# Nanobody variants against a cyanobacterial carrier domain

The target was a carrier domain-containing protein from Cyanophyceae, and the sequence used may represent a single domain of it. The binding site spanned helices and neighbouring loops, with aromatic and charged side chains lying close together.

Target sequence: MTQLFEDNKSSEQSEQFTALKISTWLVSYMSDLLEIEPDEVDVETTFARFGLDSSAAVILTGDLGTWLGKEIEPTVMYDYPTIAKLAEYVAEES

Starting nanobody (VHH) sequence: EVQLLESGGGEVQPGGSLRLSCAASGFPIDFVIMSWYRQAPGKQREWVSYIGADGSTKYAESVKGRFTISRDNAKNTLYLQMSSLRAEDTAVYYCAKLYMGTKDPENEEGVRVWGQGTLVTVKP

Folding the sequences together gives this model.
Amino acid sequence: MTQLFEDNKSSEQSEQFTALKISTWLVSYMSDLLEIEPDEVDVETTFARFGLDSSAAVILTGDLGTWLGKEIEPTVMYDYPTIAKLAEYVAEES
Amino acid sequence: EVQLLESGGGEVQPGGSLRLSCAASGFPIDFVIMSWYRQAPGKQREWVSYIGADGSTKYAESVKGRFTISRDNAKNTLYLQMSSLRAEDTAVYYCAKLYMGTKDPENEEGVRVWGQGTLVTVKP
């Protein structure tokens, strides 16, 4: 992966909404939203425990969908209420 | 921690070209809108260009056709290619990371992190 990642097109971008990449995106999103460092964002803490209300959930899923190029229903955050669970779910839907 | 480090500034004659670089660390640059701003002596800082997470670009009217924003995601580096430089382009140029989900990317109130700046001087 060394040369292909640095200067040449990597096949990982064409397949790449992995659970890890989505989890990293969500950590970055929460870090910005809550104005805390990324390492303070526990992927096992529920969105409700972070203090996200329903309007923030709509905005988050909208922004996530824009990044992925697909629609994400805000209600998935009730079924998958942590970064870790949501990232796994969204990666399977990709 | 999120950091931005600009380089590539210097002195250039009118009509000349420079390429600015901004090395980003602590986040992938394709997650957010990345922007260039500039501040001329005695002036307010002004927006120059942005590139969205999806790669879409926009330019201030004063630089359109002369400047090109781009990025290399593998090197996590933002670029500004400047050509046909004029005296009015003399400024400190800043790389900027916007908050994820920013709705008004030309407004500097959406900037979360600034670089230190790199000076561009266009002199005869």

Residues are numbered sequentially along each chain, not by an antibody convention. All structures and binding outcomes were computed, and none came from an assay. Each variant was compared with its parent, the best design up to that point. The mutations lay in the binder's complementarity-determining regions (CDRs).

## Variant 1: Met100His

Met100His, in CDR3, was predicted to render the binder neither more nor less potent at binding the target. It replaced a flexible hydrophobic side chain with a polar ring. Neither design could be placed reliably on the target, so contacts could not explain the result. Met100 was retained.

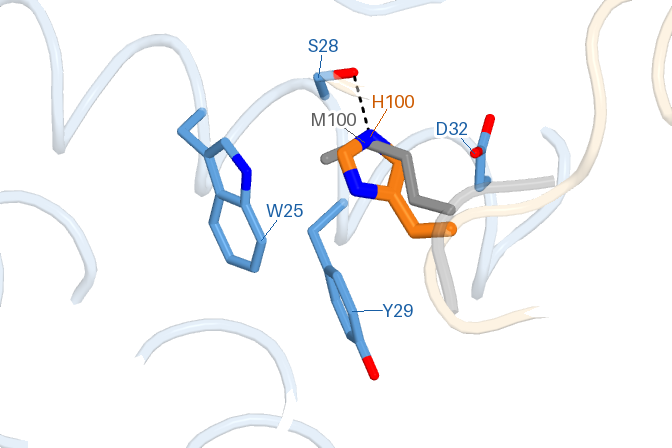
Met100His is shown with the old side chain in gray, the new one in orange, and target Trp25, Ser28, Tyr29 and Asp32 in blue. Only one of the repeated predictions is pictured each time, with dashes for its possible hydrogen bonds; the text counts only contacts that most of the models share.

## Variant 2: Arg112Asn

Following Arg112Asn in CDR3, the modelled complex showed impaired binding. The loss of a long, positively charged side chain might matter against an acidic target, but the binding geometry was uncertain both before and after. The parent kept Arg112.

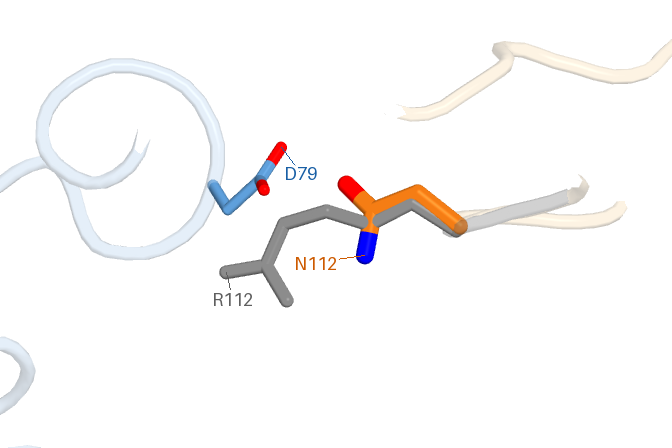
Arg112Asn is shown with target Asp79, with the parent superimposed on the variant's pose.

## Variant 3: Arg112Lys

Predictions suggested that Arg112Lys might leave the binder about as potent at binding as the parent. Lysine preserved the positive charge that asparagine had removed, which may account for the difference, although again neither design had a dependable pose. Arginine stayed in place.

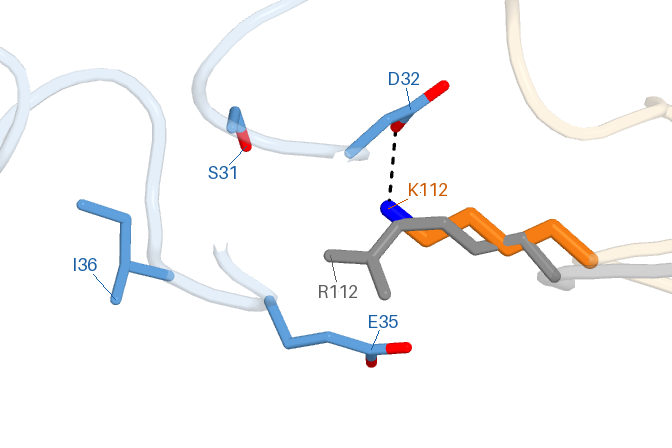
Arg112Lys is shown with target Ser31, Asp32, Glu35 and Ile36.

## Variant 4: Met100Trp

Met100Trp was predicted to render the binder less potent at binding the target. Since histidine had been tolerated here, the larger indole ring may have been too bulky, but no trustworthy pose was available to check this. The mutation was discarded.

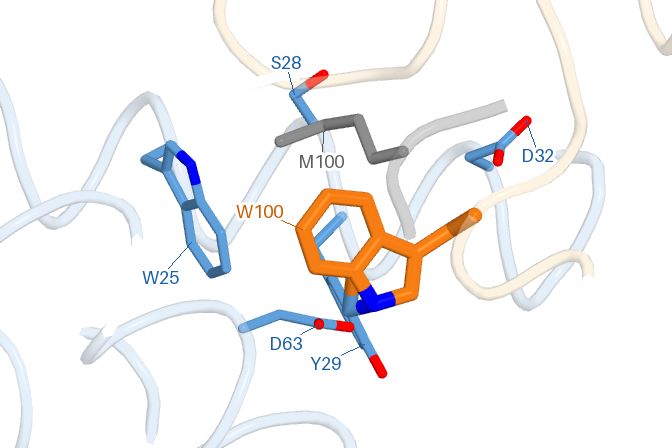
Met100Trp is shown with target Trp25, Ser28, Tyr29, Asp32 and Asp63.

## Variant 5: Ala53Pro

Following Ala53Pro in CDR2, the complex showed improved predicted binding. The binder could now be placed with confidence, yet Pro53 made no persistent contact with the target. Proline restricts backbone rotation, so it may have acted indirectly by holding the loop in a favorable shape. This variant became the parent.

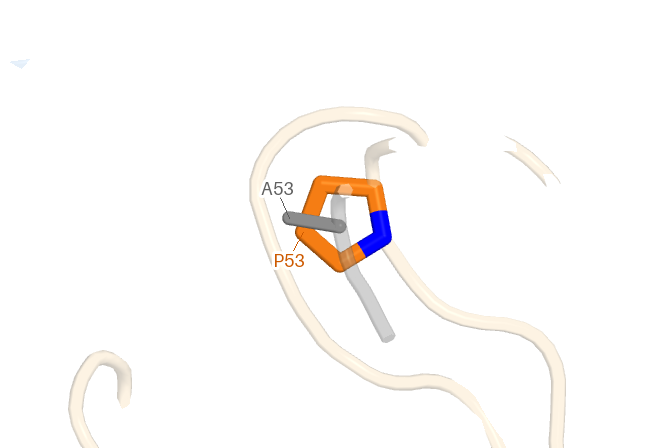
Ala53Pro is shown with no target residue close enough to be drawn.

## Variant 6: Phe31Leu

Relative to the parent, Phe31Leu in CDR1 was expected to render the binder far less potent at binding. Phe31 had rested against target Lys21, Thr24, Trp25 and Trp67, where the tryptophan rings offered a hydrophobic surface. With leucine, the complex had no well-defined arrangement, suggesting that hydrophobicity alone was insufficient here. The parent was unchanged.

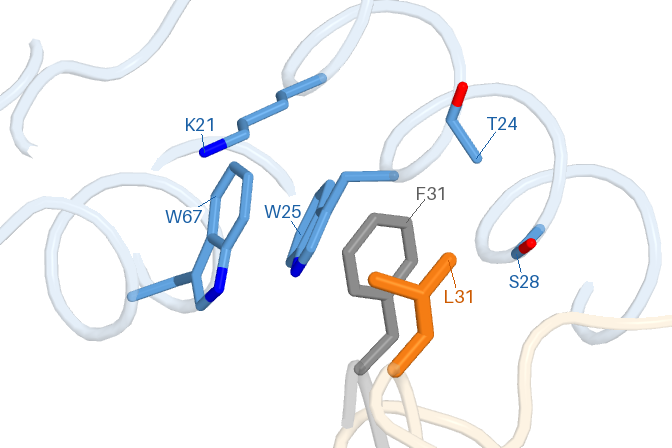
Phe31Leu is shown with target Lys21, Thr24, Trp25, Ser28 and Trp67.

## Variant 7: Gly110Asn

Gly110Asn, in CDR3, was predicted to render the binder more potent at binding the target. Neither residue touched the target consistently, but nearby binder Arg112 gained packing against target Glu35. Replacing a flexible glycine may have steadied the loop and helped position the arginine. Asn110 was carried forward with Pro53.

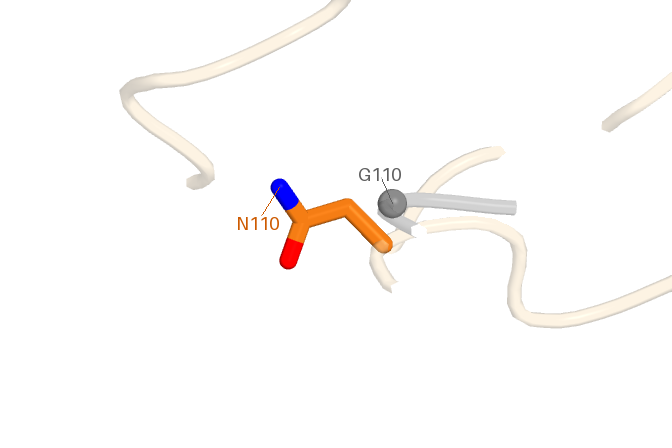
Gly110Asn is shown with no target residue within drawing range.

## Variant 8: Gly101Asp

Following Gly101Asp in CDR3, the modelled complex showed severely impaired binding. Gly101 had only grazed target Asp63, and the variant could no longer be placed reliably. A new carboxylate beside Asp63 would probably be repelled, and there may also have been little room for a side chain. Gly101 was retained.

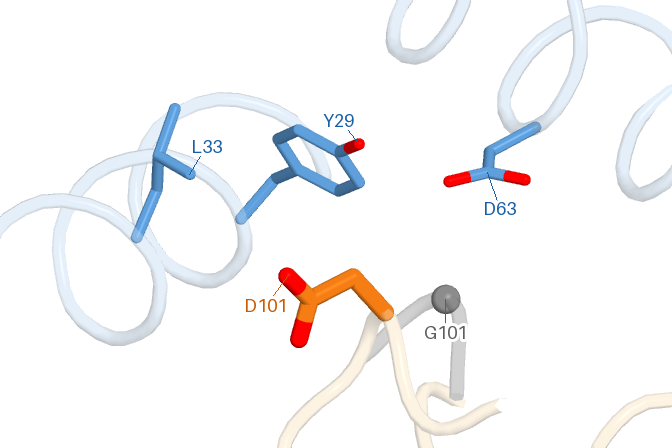
Gly101Asp is shown with target Tyr29, Leu33 and Asp63.

## Variant 9: Tyr99Lys

The predictions indicated that Tyr99Lys, in CDR3, would leave the binder far less potent at binding than the parent. Tyr99 had lain against target Asp32 and Glu35 and formed a hydrogen bond to Glu35. Although lysine carried the complementary charge, the variant had no settled pose. A flexible cation apparently could not replace the flat ring and its hydroxyl group, and Tyr99 was kept.

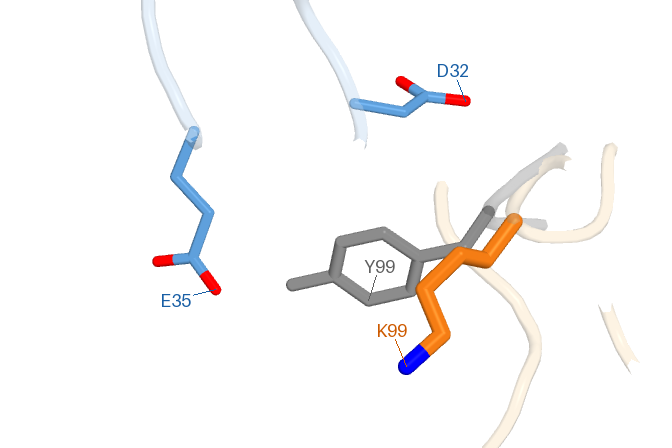
Tyr99Lys is shown with target Asp32 and Glu35.

## Variant 10: Phe31Ile

Phe31Ile was predicted to render the binder more potent at binding the target. Isoleucine kept the CDR1 contacts with target Trp25 and Trp67 but gave up those with Lys21 and Thr24. Meanwhile, binder Asp30 gained a salt bridge to target Lys21, while binder Arg112 lost its hydrogen bond to the backbone of target Ser31 and its packing against Glu35.

The compact side chain may have fitted the tryptophans while freeing Lys21 to pair with the aspartate, outweighing the losses. Ile31 joined the parent.

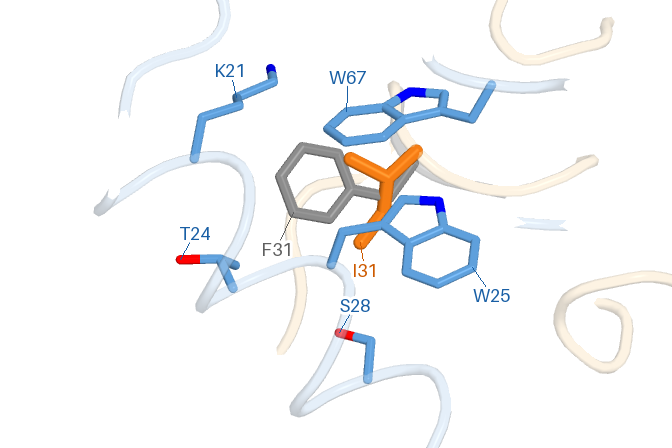
Phe31Ile is shown with target Lys21, Thr24, Trp25, Ser28 and Trp67, with the parent superimposed on the variant's pose.

## Variant 11: Ile31Leu

Following Ile31Leu, the complex showed greatly impaired predicted binding. Ile31 had sat against target Trp25 and Trp67, whereas leucine again left the pose unresolved. The two residues are isomers that differ in where they branch, so shape or backbone preference probably mattered more than size. Ile31 was retained.

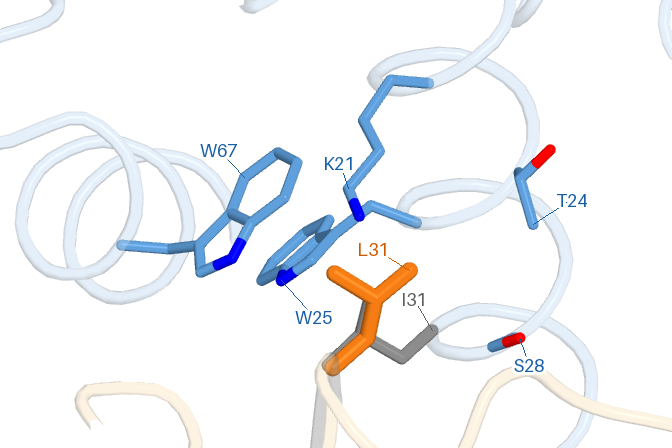
Ile31Leu is shown with target Lys21, Thr24, Trp25, Ser28 and Trp67, with the variant superimposed on the parent's pose.

## Variant 12: Lys103Arg

Modelling suggested that Lys103Arg, in CDR3, might leave binding about as strong as the parent's. Both residues formed a salt bridge with target Asp63, so either cation seemed to serve. Binder Arg112 regained its packing against target Glu35 without evident benefit, and Lys103 stayed.

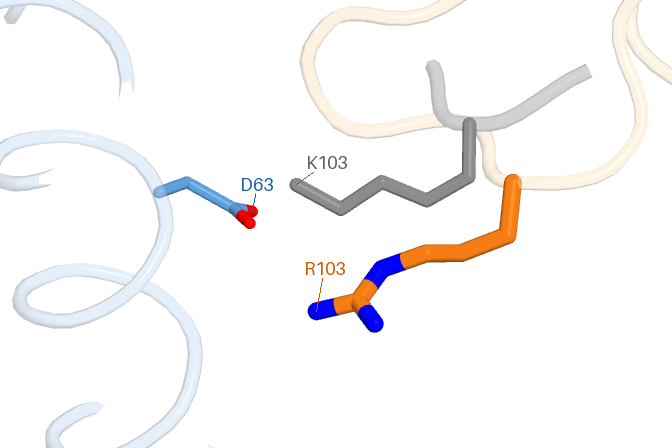
Lys103Arg is shown with target Asp63.

## Variant 13: Lys97Val

Lys97Val, at the base of CDR3, was predicted to render the binder far less potent at binding the target. Lys97 had formed a salt bridge with target Asp32, which a short, nonpolar valine could not supply. The variant lacked a reliable pose, suggesting that this charge pair helped anchor the interface. Lys97 was kept.

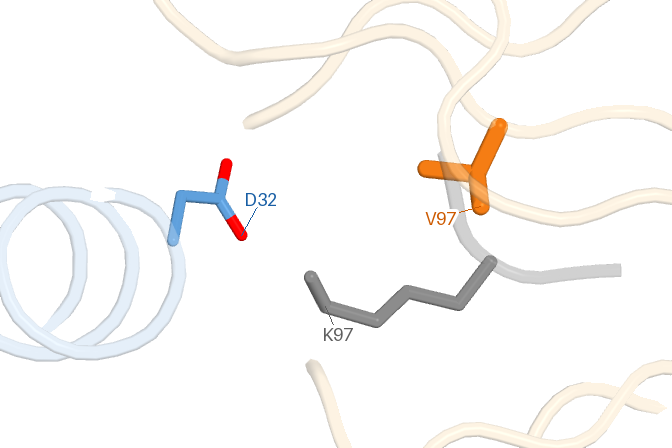
Lys97Val is shown with target Asp32.

## Variant 14: Arg112Lys

Following Arg112Lys in the current parent, the modelled complex showed impaired binding. Arg112 had packed against target Asp32, formed a salt bridge with it and donated a hydrogen bond to the backbone of target Ile36. Lysine preserved the Asp32 interactions but bonded to the backbone of target Ser31 instead.

Arginine's broad guanidinium group probably spanned this site better than lysine's amine. The same mutation had been neutral in the starting design, perhaps because that poorly defined interface could not exploit the difference. Arg112 was retained.

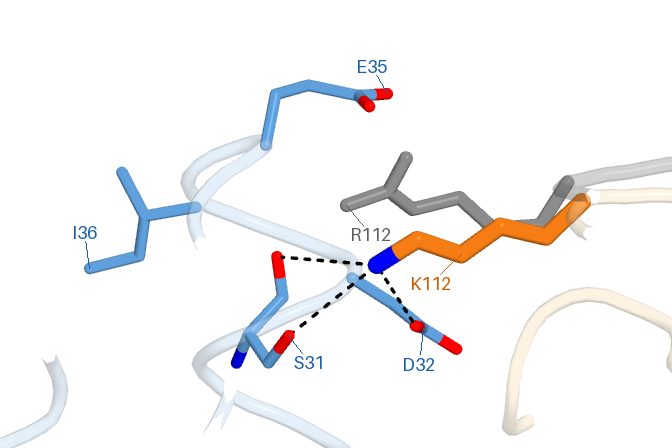
Arg112Lys is shown beside target Ser31, Asp32, Glu35 and Ile36.

## Variant 15: Arg112Ser

Relative to the parent, Arg112Ser was expected to render the binder less potent at binding. Serine only brushed target Asp32, and both the salt bridge and the hydrogen bond to target Ile36 disappeared. It apparently lacked the necessary reach and charge, and it was not adopted.

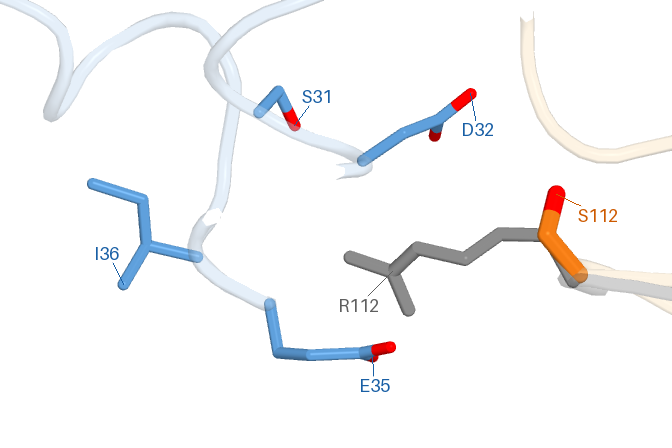
Arg112Ser is shown with target Ser31, Asp32, Glu35 and Ile36.

## Variant 16: Arg112Tyr

Arg112Tyr was predicted to render the binder far less potent at binding the target. Where arginine had engaged target Asp32 and Ile36, tyrosine left no dependable pose. Serine had also removed the charge at a smaller cost, so the rigid ring may have added a steric penalty. The parent kept Arg112.

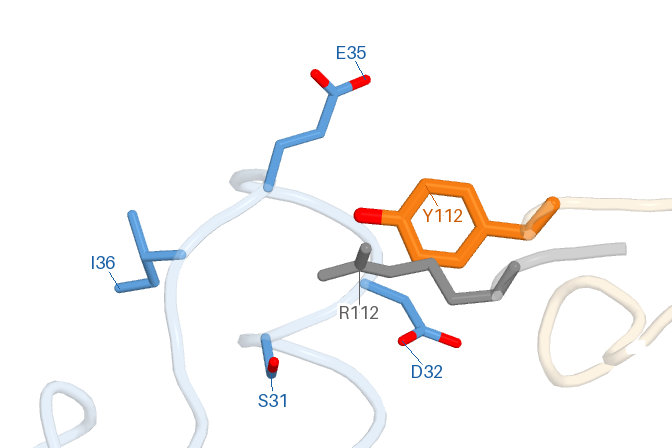
Arg112Tyr is shown with target Ser31, Asp32, Glu35 and Ile36.

## Variant 17: Val32Ala

Following Val32Ala in CDR1, the complex showed improved predicted binding. Neither side chain made lasting contact with the target, but binder Pro53 now packed against target Trp67. Trimming the valine may have allowed CDR2 to settle closer to that ring. Ala32 was carried forward.

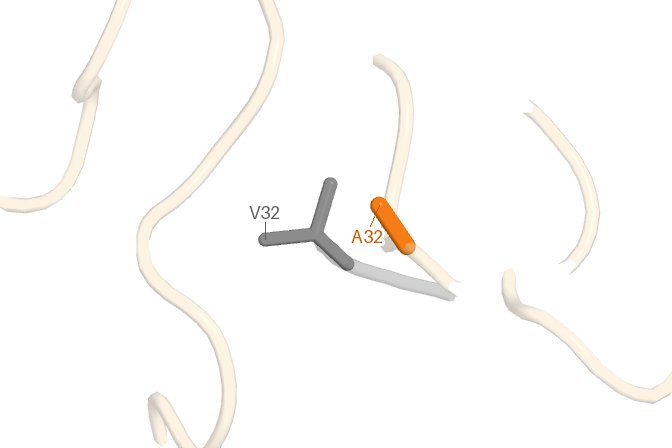
Val32Ala is shown with no target residue near enough to appear.

## Phe31Ile/Val32Ala/Ala53Pro/Gly110Asn

The best design combined these four mutations. It had a confidently modelled interface and was predicted to bind far better than the starting nanobody.

Final sequence: EVQLLESGGGEVQPGGSLRLSCAASGFPIDIAIMSWYRQAPGKQREWVSYIGPDGSTKYAESVKGRFTISRDNAKNTLYLQMSSLRAEDTAVYYCAKLYMGTKDPENEENVRVWGQGTLVTVKP

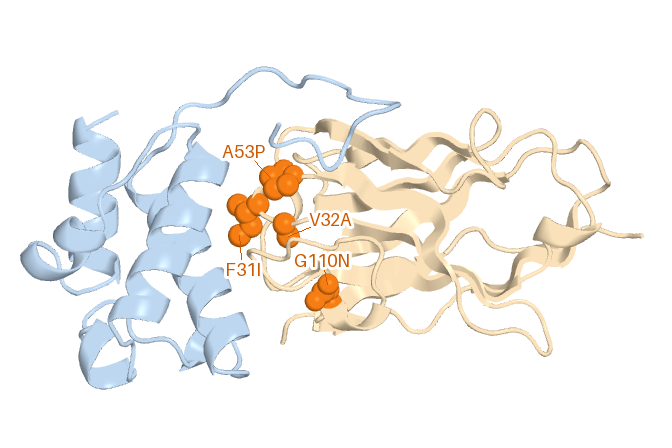
The whole final complex is shown with the target in pale blue, the binder in pale orange, and side chains that differ from the start as orange spheres.

## What the target wanted from a binder

The predictions favored a CDR3 built around target Asp32 and Glu35. Binder Lys97 paired with Asp32, and Tyr99 covered both acids while hydrogen bonding to Glu35. In the final model, binder Arg112 formed salt bridges with both and reached the backbones of target Ser31 and Ile36. Binder Met100 laid its flexible side chain against target Trp25, Ser28, Tyr29 and Asp32, and its backbone bonded to Asp32. Position 103 accepted either lysine or arginine.

On the neighbouring aromatic surface, the predictions favored closely fitted nonpolar residues, with binder Ile31 finally resting on target Thr24 and Trp25, and Pro53 on target Trp67. Around these, binder Asp30 paired with target Lys21, Pro28 met target Thr24, and framework Val2 contacted target Glu37 and Pro38, although these three binder positions were not varied. Binder Ala32 and Asn110 were also preferred, probably for their effects on loop shape.

The predictions most strongly disfavored leucine at binder position 31, valine at 97, lysine at 99, aspartate in place of glycine at 101, and tyrosine at 112. Tryptophan at 100 and asparagine or serine at 112 carried smaller penalties, as did lysine at 112 once the interface was defined. Overall, they favored side chains that matched the local shape of the target as well as its charge or hydrophobicity.